The target is a sorghum protein containing a bifunctional inhibitor/plant lipid transfer protein/seed storage helical domain: MFMMQHVWGEEDCYQEKNLVLLKCRKTLIVGKPYVGPSISCIHAVGHSRMNCVCEKLTVGEQDEISARKLVRLARECHNPVSGGIKCGTFTVPHMMSTARAHP

The starting design is a 73-residue minibinder: QEEEEANNNDDESSARLFRQLSREQKRVYVRSALYPGDDGDASAAVVRRKLKKLPKALRREVIRFLREERQQQ

Structure prediction before any mutation:
Amino acid sequence: MFMMQHVWGEEDCYQEKNLVLLKCRKTLIVGKPYVGPSISCIHAVGHSRMNCVCEKLTVGEQDEISARKLVRLARECHNPVSGGIKCGTFTVPHMMSTARAHP
Amino acid sequence: QEEEEANNNDDESSARLFRQLSREQKRVYVRSALYPGDDGDASAAVVRRKLKKLPKALRREVIRFLREERQQQ
């Protein structure tokens, strides 16, 4: 039986990723200091699944877009990438709560 | 005169985008734009200087937001 049944459950954030990379380019660009996000950048990050955006980041995109800055941006926008997720070649560190901090 | 009209159009676009942000998103922007460092005691003079760098309509919206934030605390 041949059916077009591949539309279910697809984790598809390519449009979200492309919008974030476009609107946040100035904040994310490699080789320049980190700058705070524009209004449109903040809006795009807030409406995006940032774990997925990170997982879809290509090697080619990382030539121009810093994964470390993307993770920082997501945290600052209060939509953080989860610890342990690979954002391109950068693995997001787990956050330490004060209740569980070790000396 | 013509330059002022062009600036007003850009200004209205920035103000419109700011109004579309959620309250939390507005806090993110304001923190970044008015308090870029970690100097903890951002003086009124520093904040006023940063506010004057914003386009007029956006500045008005940001001031309105800051006033509303103070009332909710």
């Amino acid at each position: 039986m041949f059916m077009m049944q591949h539309v279910w459950g697809e984790e598809d954030c390519y449009q979200e990723k492309n919008l974030v990379l476009l609107k946040c380019r100035k904040t994310l660009i490699v080789g320049k200091p980190y700058v705070g996000p524009s209004i449109s950048c903040i809006h795009a990050v807030g409406h995006s699944r940032m774990n997925c955006v990170c997982e879809k980041l290509t090697v080619g995109e990382q030539d121009e877009i810093s994964a470390r800055k993307l993770v920082r941006l997501a945290r600052e926008c209060h939509n953080p990438v989860s610890g342990g997720i690979k954002c391109g070649t950068f693995t997001v560190p787990h956050m330490m709560s004060t209740a569980r901090a070790h000396p | 005169q013509e330059e002022e009209e062009a600036n007003n159009n850009d200004d209205e676009s920035s103000a419109r985008l700011f109004r579309q942000l959620s309250r939390e998103q507005k806090r993110v922007y304001v923190r970044s734009a008015l308090y870029p460092g970690d100097d903890g005691d951002a003086s009124a003079a520093v904040v006023r200087r940063k506010l004057k760098k914003l386009p007029k309509a956006l500045r008005r919206e940001v001031i309105r937001f800051l006033r509303e934030e103070r009332q909710q605390q």

The site spans two target helices, one carrying I39, I42 and H43 and the other R72, E76 and C77, along with nearby loop residues such as G36, P37 and H78. The binder meets it with L17 and F18 of helix 1, loop residue L21, E24, Q25, V28 and Y29 of helix 2, and L58 of helix 4. All structures and outcomes here come from computational prediction, and none is measured. Every substitution is in the binder, and each mutant is made from and compared with the baseline, the best design so far.

Y29L scores far below the starting design. The tyrosine lies against target I39 and I42, whereas the leucine mutant cannot be placed on the target with confidence. Leucine is also hydrophobic, so the missing feature may be the broad face of a ring.

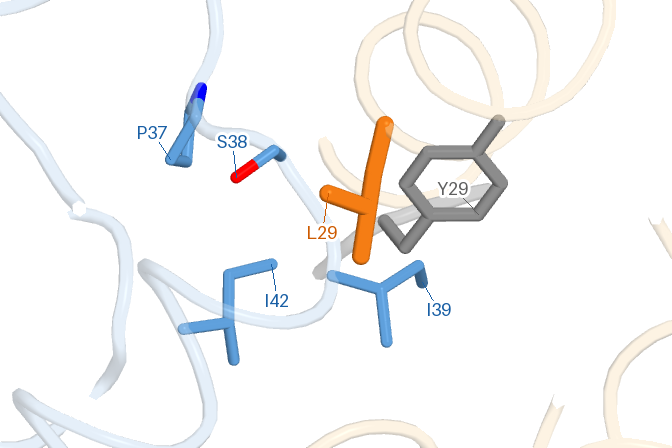
Y29L beside target I39 and I42, with the old side chain in gray, the new one in orange and target residues in blue. Throughout, dashed lines are the polar contacts of just the one model drawn; the description keeps to bonds found in a majority of the models.

L17M+L21M+S32T is strongly disfavored by the calculation. Originally both leucines touch target I39, L21 also meets H43, and S32 grazes G36 and P37. The mutant has no reliable pose. Flexible methionines may fit less snugly than leucines, but the three effects cannot be separated.

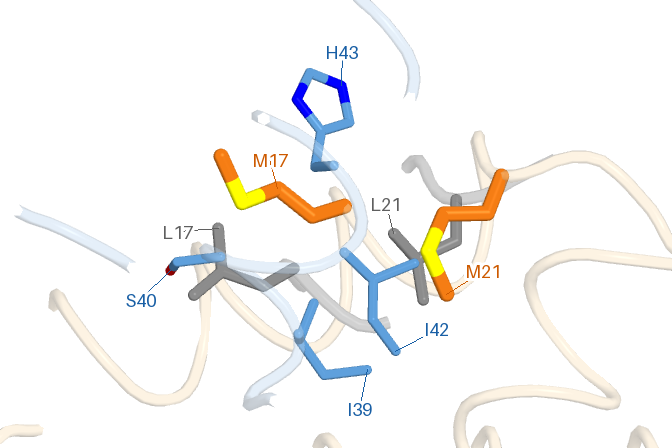
L17M and L21M near target I39, S40, I42 and H43.

L21I+Q25N+Y29I gives a large predicted loss. The original side chains together cover target I39, I42 and H43, and without them the binder's placement is uncertain. Removing the ring at position 29 is again a plausible cause, though it is not isolated here.

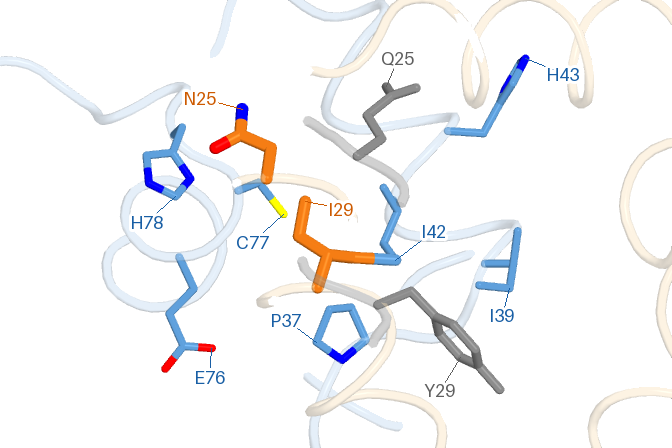
Y29I and Q25N near target I39, I42 and C77.

Q1N+S32Y+D38P comes out ahead in the prediction and becomes the baseline. Where serine only brushed the target, Y32 lies against Y34, G36, P37 and E76 and hydrogen-bonds to R72 and E76, although binder V28 loses its contact with E76. Tyrosine can cover a loop with its ring while offering a hydroxyl to polar partners. It is the likeliest source of the gain, since positions 1 and 38 make no lasting contact, but the three substitutions are tested only together.

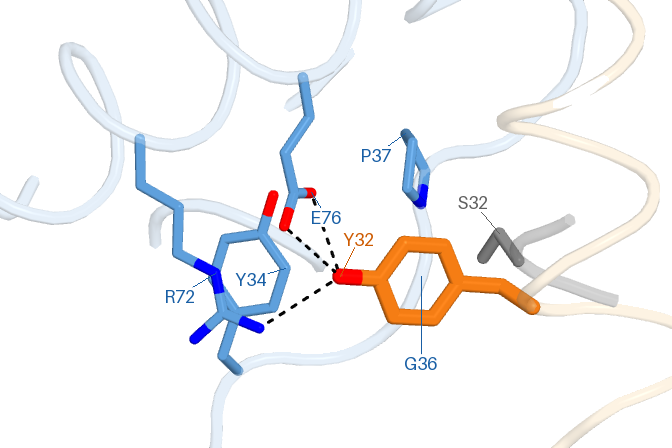
S32Y with target Y34, G36, P37, R72 and E76.

V28L outperforms the new baseline in silico and is carried forward. Valine touches target P37 and I42; leucine keeps both and extends to E76 and C77. Its extra carbon appears to let it bridge the two target helices, and leucine is also generally better suited to a helix than valine.

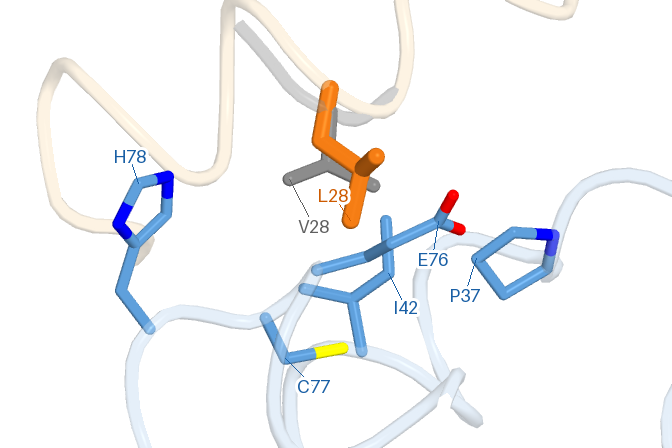
V28L among target P37, I42, E76 and C77.

L17K+Y32K falls far behind in the prediction. Binder residue 17 shifts from target S40 and H43 to I39 and H43, bringing a charged side chain near a hydrophobic one. K32 touches only G36, giving up the tyrosine's packing on P37 and E76 and its hydrogen bonds.

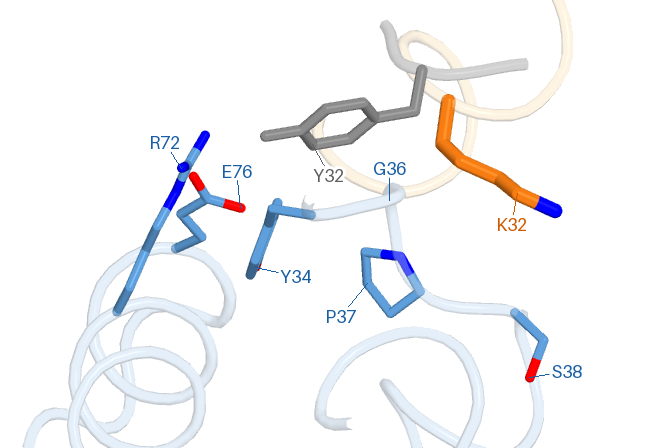
Y32K near target G36, P37, R72 and E76.

Y32K alone also scores far below the baseline, so this substitution suffices for a large loss. Again only the contact with target G36 survives, and binder L28 slips off P37. Lysine might be expected to pair with E76, but no such contact appears, suggesting that charge cannot stand in for the ring and hydroxyl.

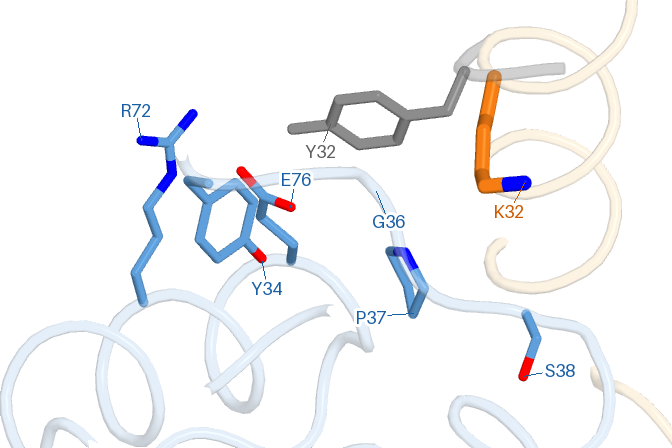
Y32K as a single substitution, with target G36, P37, R72 and E76.

E24N+L28I+Y29L underperforms in silico. N24 still touches target H78, and L29 here retains I39 and I42. The visible change is at position 28, where isoleucine keeps E76 but loses P37, I42 and C77. Branching next to the backbone may spoil the fit, although Y29L, already disfavored in the starting design, could also contribute.

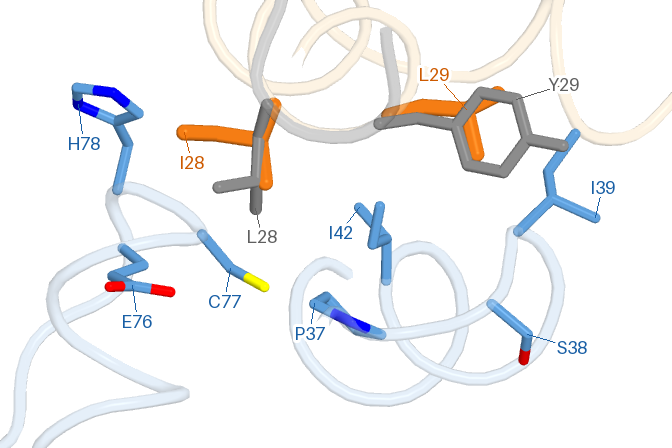
L28I and Y29L with target P37, I39, I42, E76 and C77.

Y29F scores about level with the baseline and is not kept. Phenylalanine stays on target I39 but loses I42. Set beside the leucine result, this suggests that the ring matters at position 29 while the hydroxyl is dispensable.

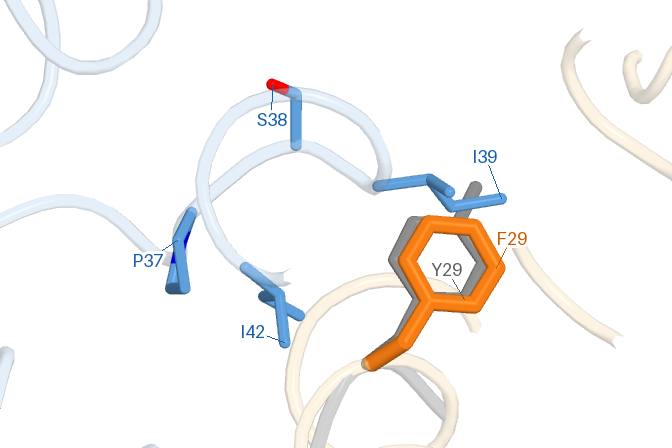
Y29F beside target I39 and I42.

L28V+Y32H is a predicted loss. Valine keeps target I42 and E76 but loses P37 and C77. Histidine preserves the packing on G36 and P37 and a hydrogen bond to E76, but not the bond to R72. Binder Q25 also loses the hydrogen bond it makes to the C77 backbone in the baseline. Since this mutant reverses an earlier gain at position 28, the cost of histidine itself is unclear.

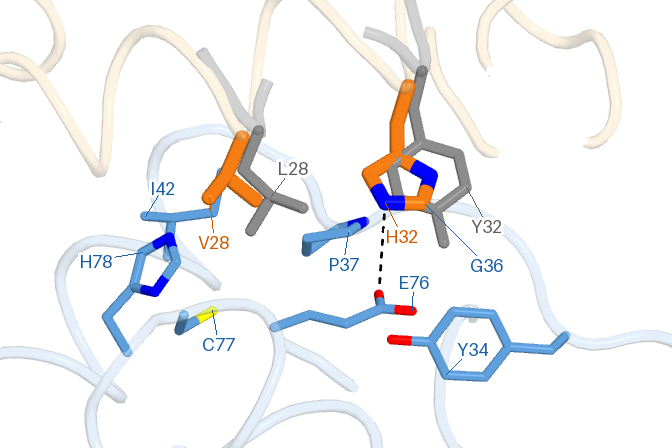
Y32H and L28V with target G36, P37, I42, E76 and C77.

Y32T is heavily disfavored by the calculation. Threonine touches only target G36, losing P37 and the hydrogen bonds to R72 and E76. It has a hydroxyl, but apparently holds it too close to the backbone to reach those partners.

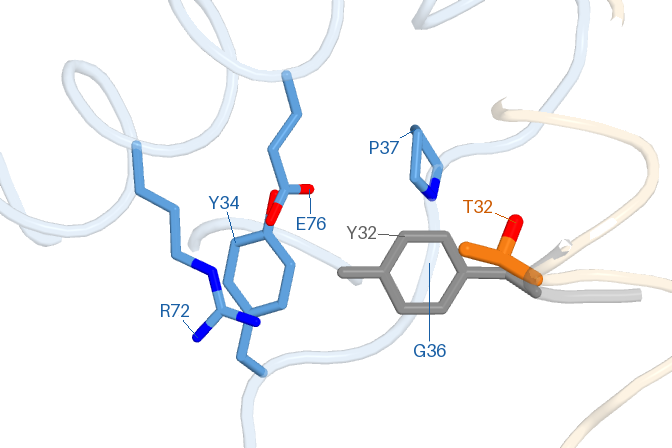
Y32T near target G36, P37, R72 and E76.

Q25N leaves the prediction essentially unchanged, and Q25 stays. The shorter amide keeps the contact with target I42 and the bond to the C77 backbone, while adding packing on C77 and a hydrogen bond to H78. Binder L28 loses P37, which may offset these additions. New contacts do not guarantee a predicted gain.

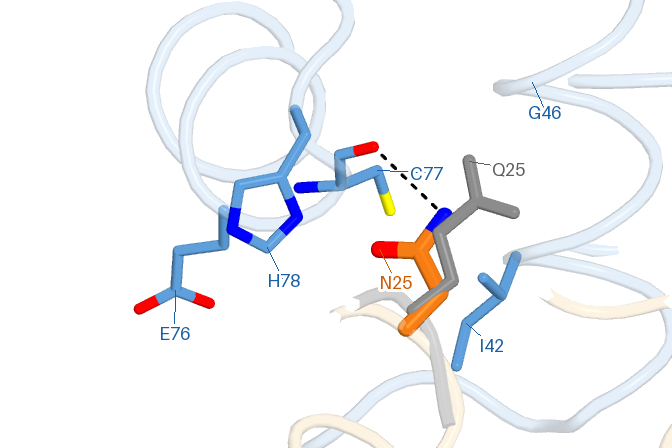
Q25N with target I42, C77 and H78.

S14T+Y29E comes out far behind in the prediction, with no dependable pose. Binder S14 only skims target I39, whereas Y29 rests on I39 and I42. The glutamate is therefore the likelier cause, as a carboxylate is costly to bury against hydrocarbon side chains.

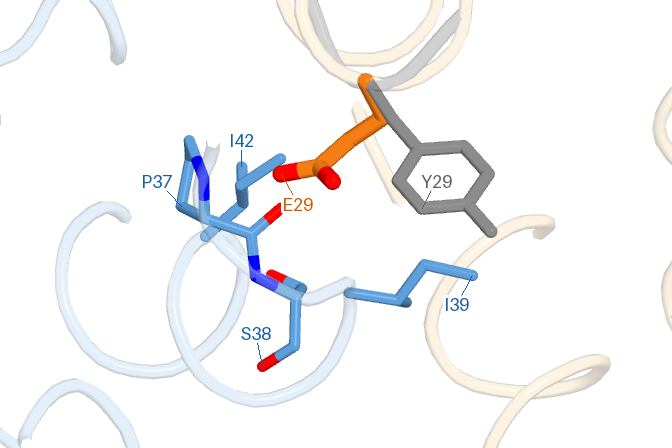
Y29E laid onto the earlier design's pose, near target I39 and I42.

Y29W+P36G is favored by the calculation and becomes the baseline. Tryptophan keeps target I39 and I42 and adds S38, although binder L28 loses P37. The wider ring plausibly covers this surface more fully. Binder residue 36 has no persistent target contact before or after, but glycine could act by loosening its loop, so the gain belongs to the pair.

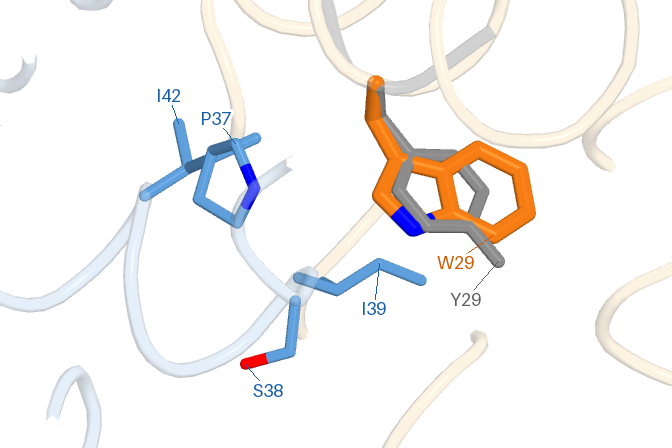
Y29W with target S38, I39 and I42.

L28K produces a large predicted loss. Leucine packs against target I42, E76 and C77, while lysine retains only E76. Even with an acidic neighbor, this position seems to need a compact hydrophobic side chain.

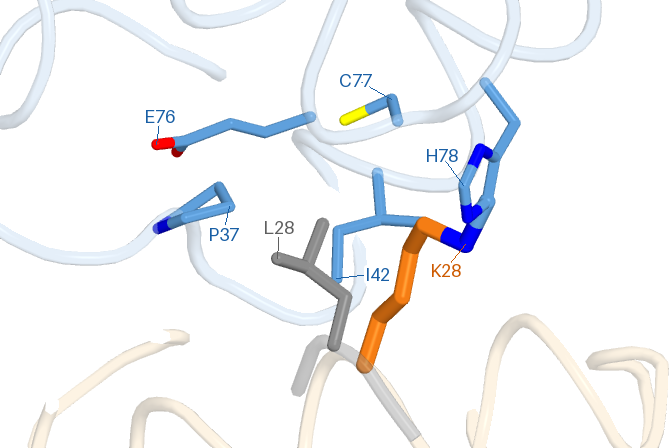
L28K near target I42, E76 and C77.

Q25V+L28T+Y32S underperforms severely in silico, and its placement is unresolved. Valine has no amide to bond with the target's C77 backbone, threonine is shorter and more polar than the leucine on I42, and serine lacks tyrosine's reach toward R72 and E76. Any or all of these could be responsible.

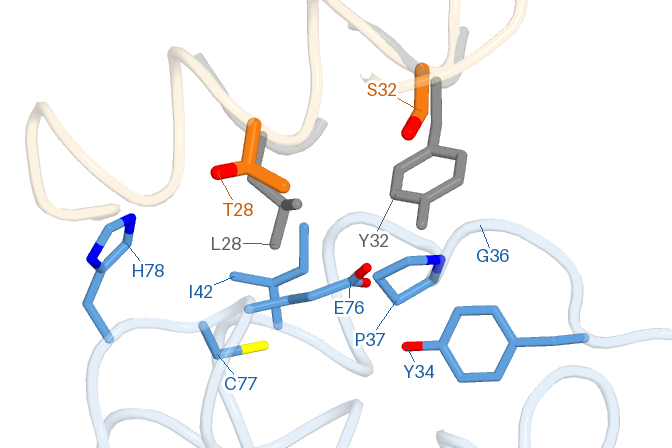
Y32S and L28T laid onto the earlier design's pose, with target P37, I42, R72-neighboring E76 and C77.

N8P+K56P makes little difference to the prediction and is not adopted. Neither binder position holds a contact with the target before or after. Proline usually disrupts helices, however, so a neutral result at the interface does not show that helices 1 and 4 would tolerate these substitutions.

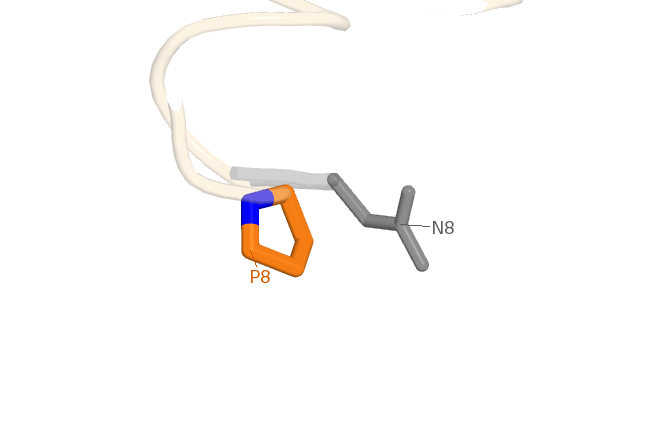
N8P, with no target residue close enough to be drawn.

The best design carries Q1N+V28L+Y29W+S32Y+P36G+D38P, and it scores far above the start with a confidently predicted interface: NEEEEANNNDDESSARLFRQLSREQKRLWVRYALYGGPDGDASAAVVRRKLKKLPKALRREVIRFLREERQQQ

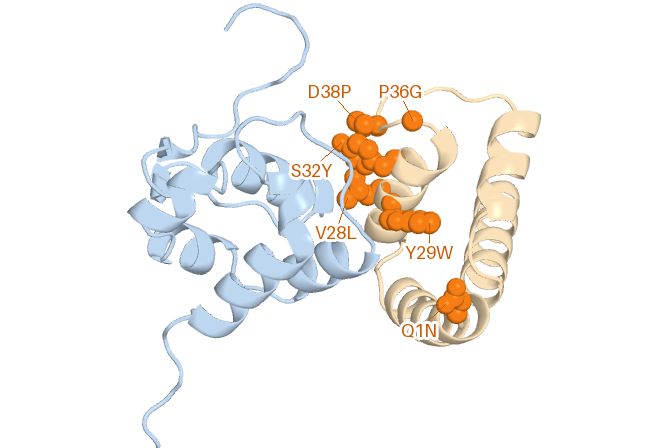
The final complex, with the target in pale blue, the binder in pale orange and side chains that differ from the start as orange spheres.

For this target, the predictions favor a binder whose helix 2 presents three well-matched side chains. Position 28 prefers leucine, spanning target I42, E76 and C77. Position 29 prefers an aromatic ring over target I39 and I42: tyrosine and phenylalanine perform alike, and the best design has tryptophan. Position 32 prefers tyrosine, which covers target G36 and P37 and hydrogen-bonds to R72 and E76.

Around these, either glutamine or asparagine at binder position 25 can bond to the target's C77 backbone. Binder L17, F18, L21 and L58 supply packing along the target helix from I39 to H43, while Q20 bonds to H43 and E24 rests on H78, though none of these six is tested alone. The calculations argue against lysine at 28 or 32, against shortening either of those side chains, and against removing the ring at 29.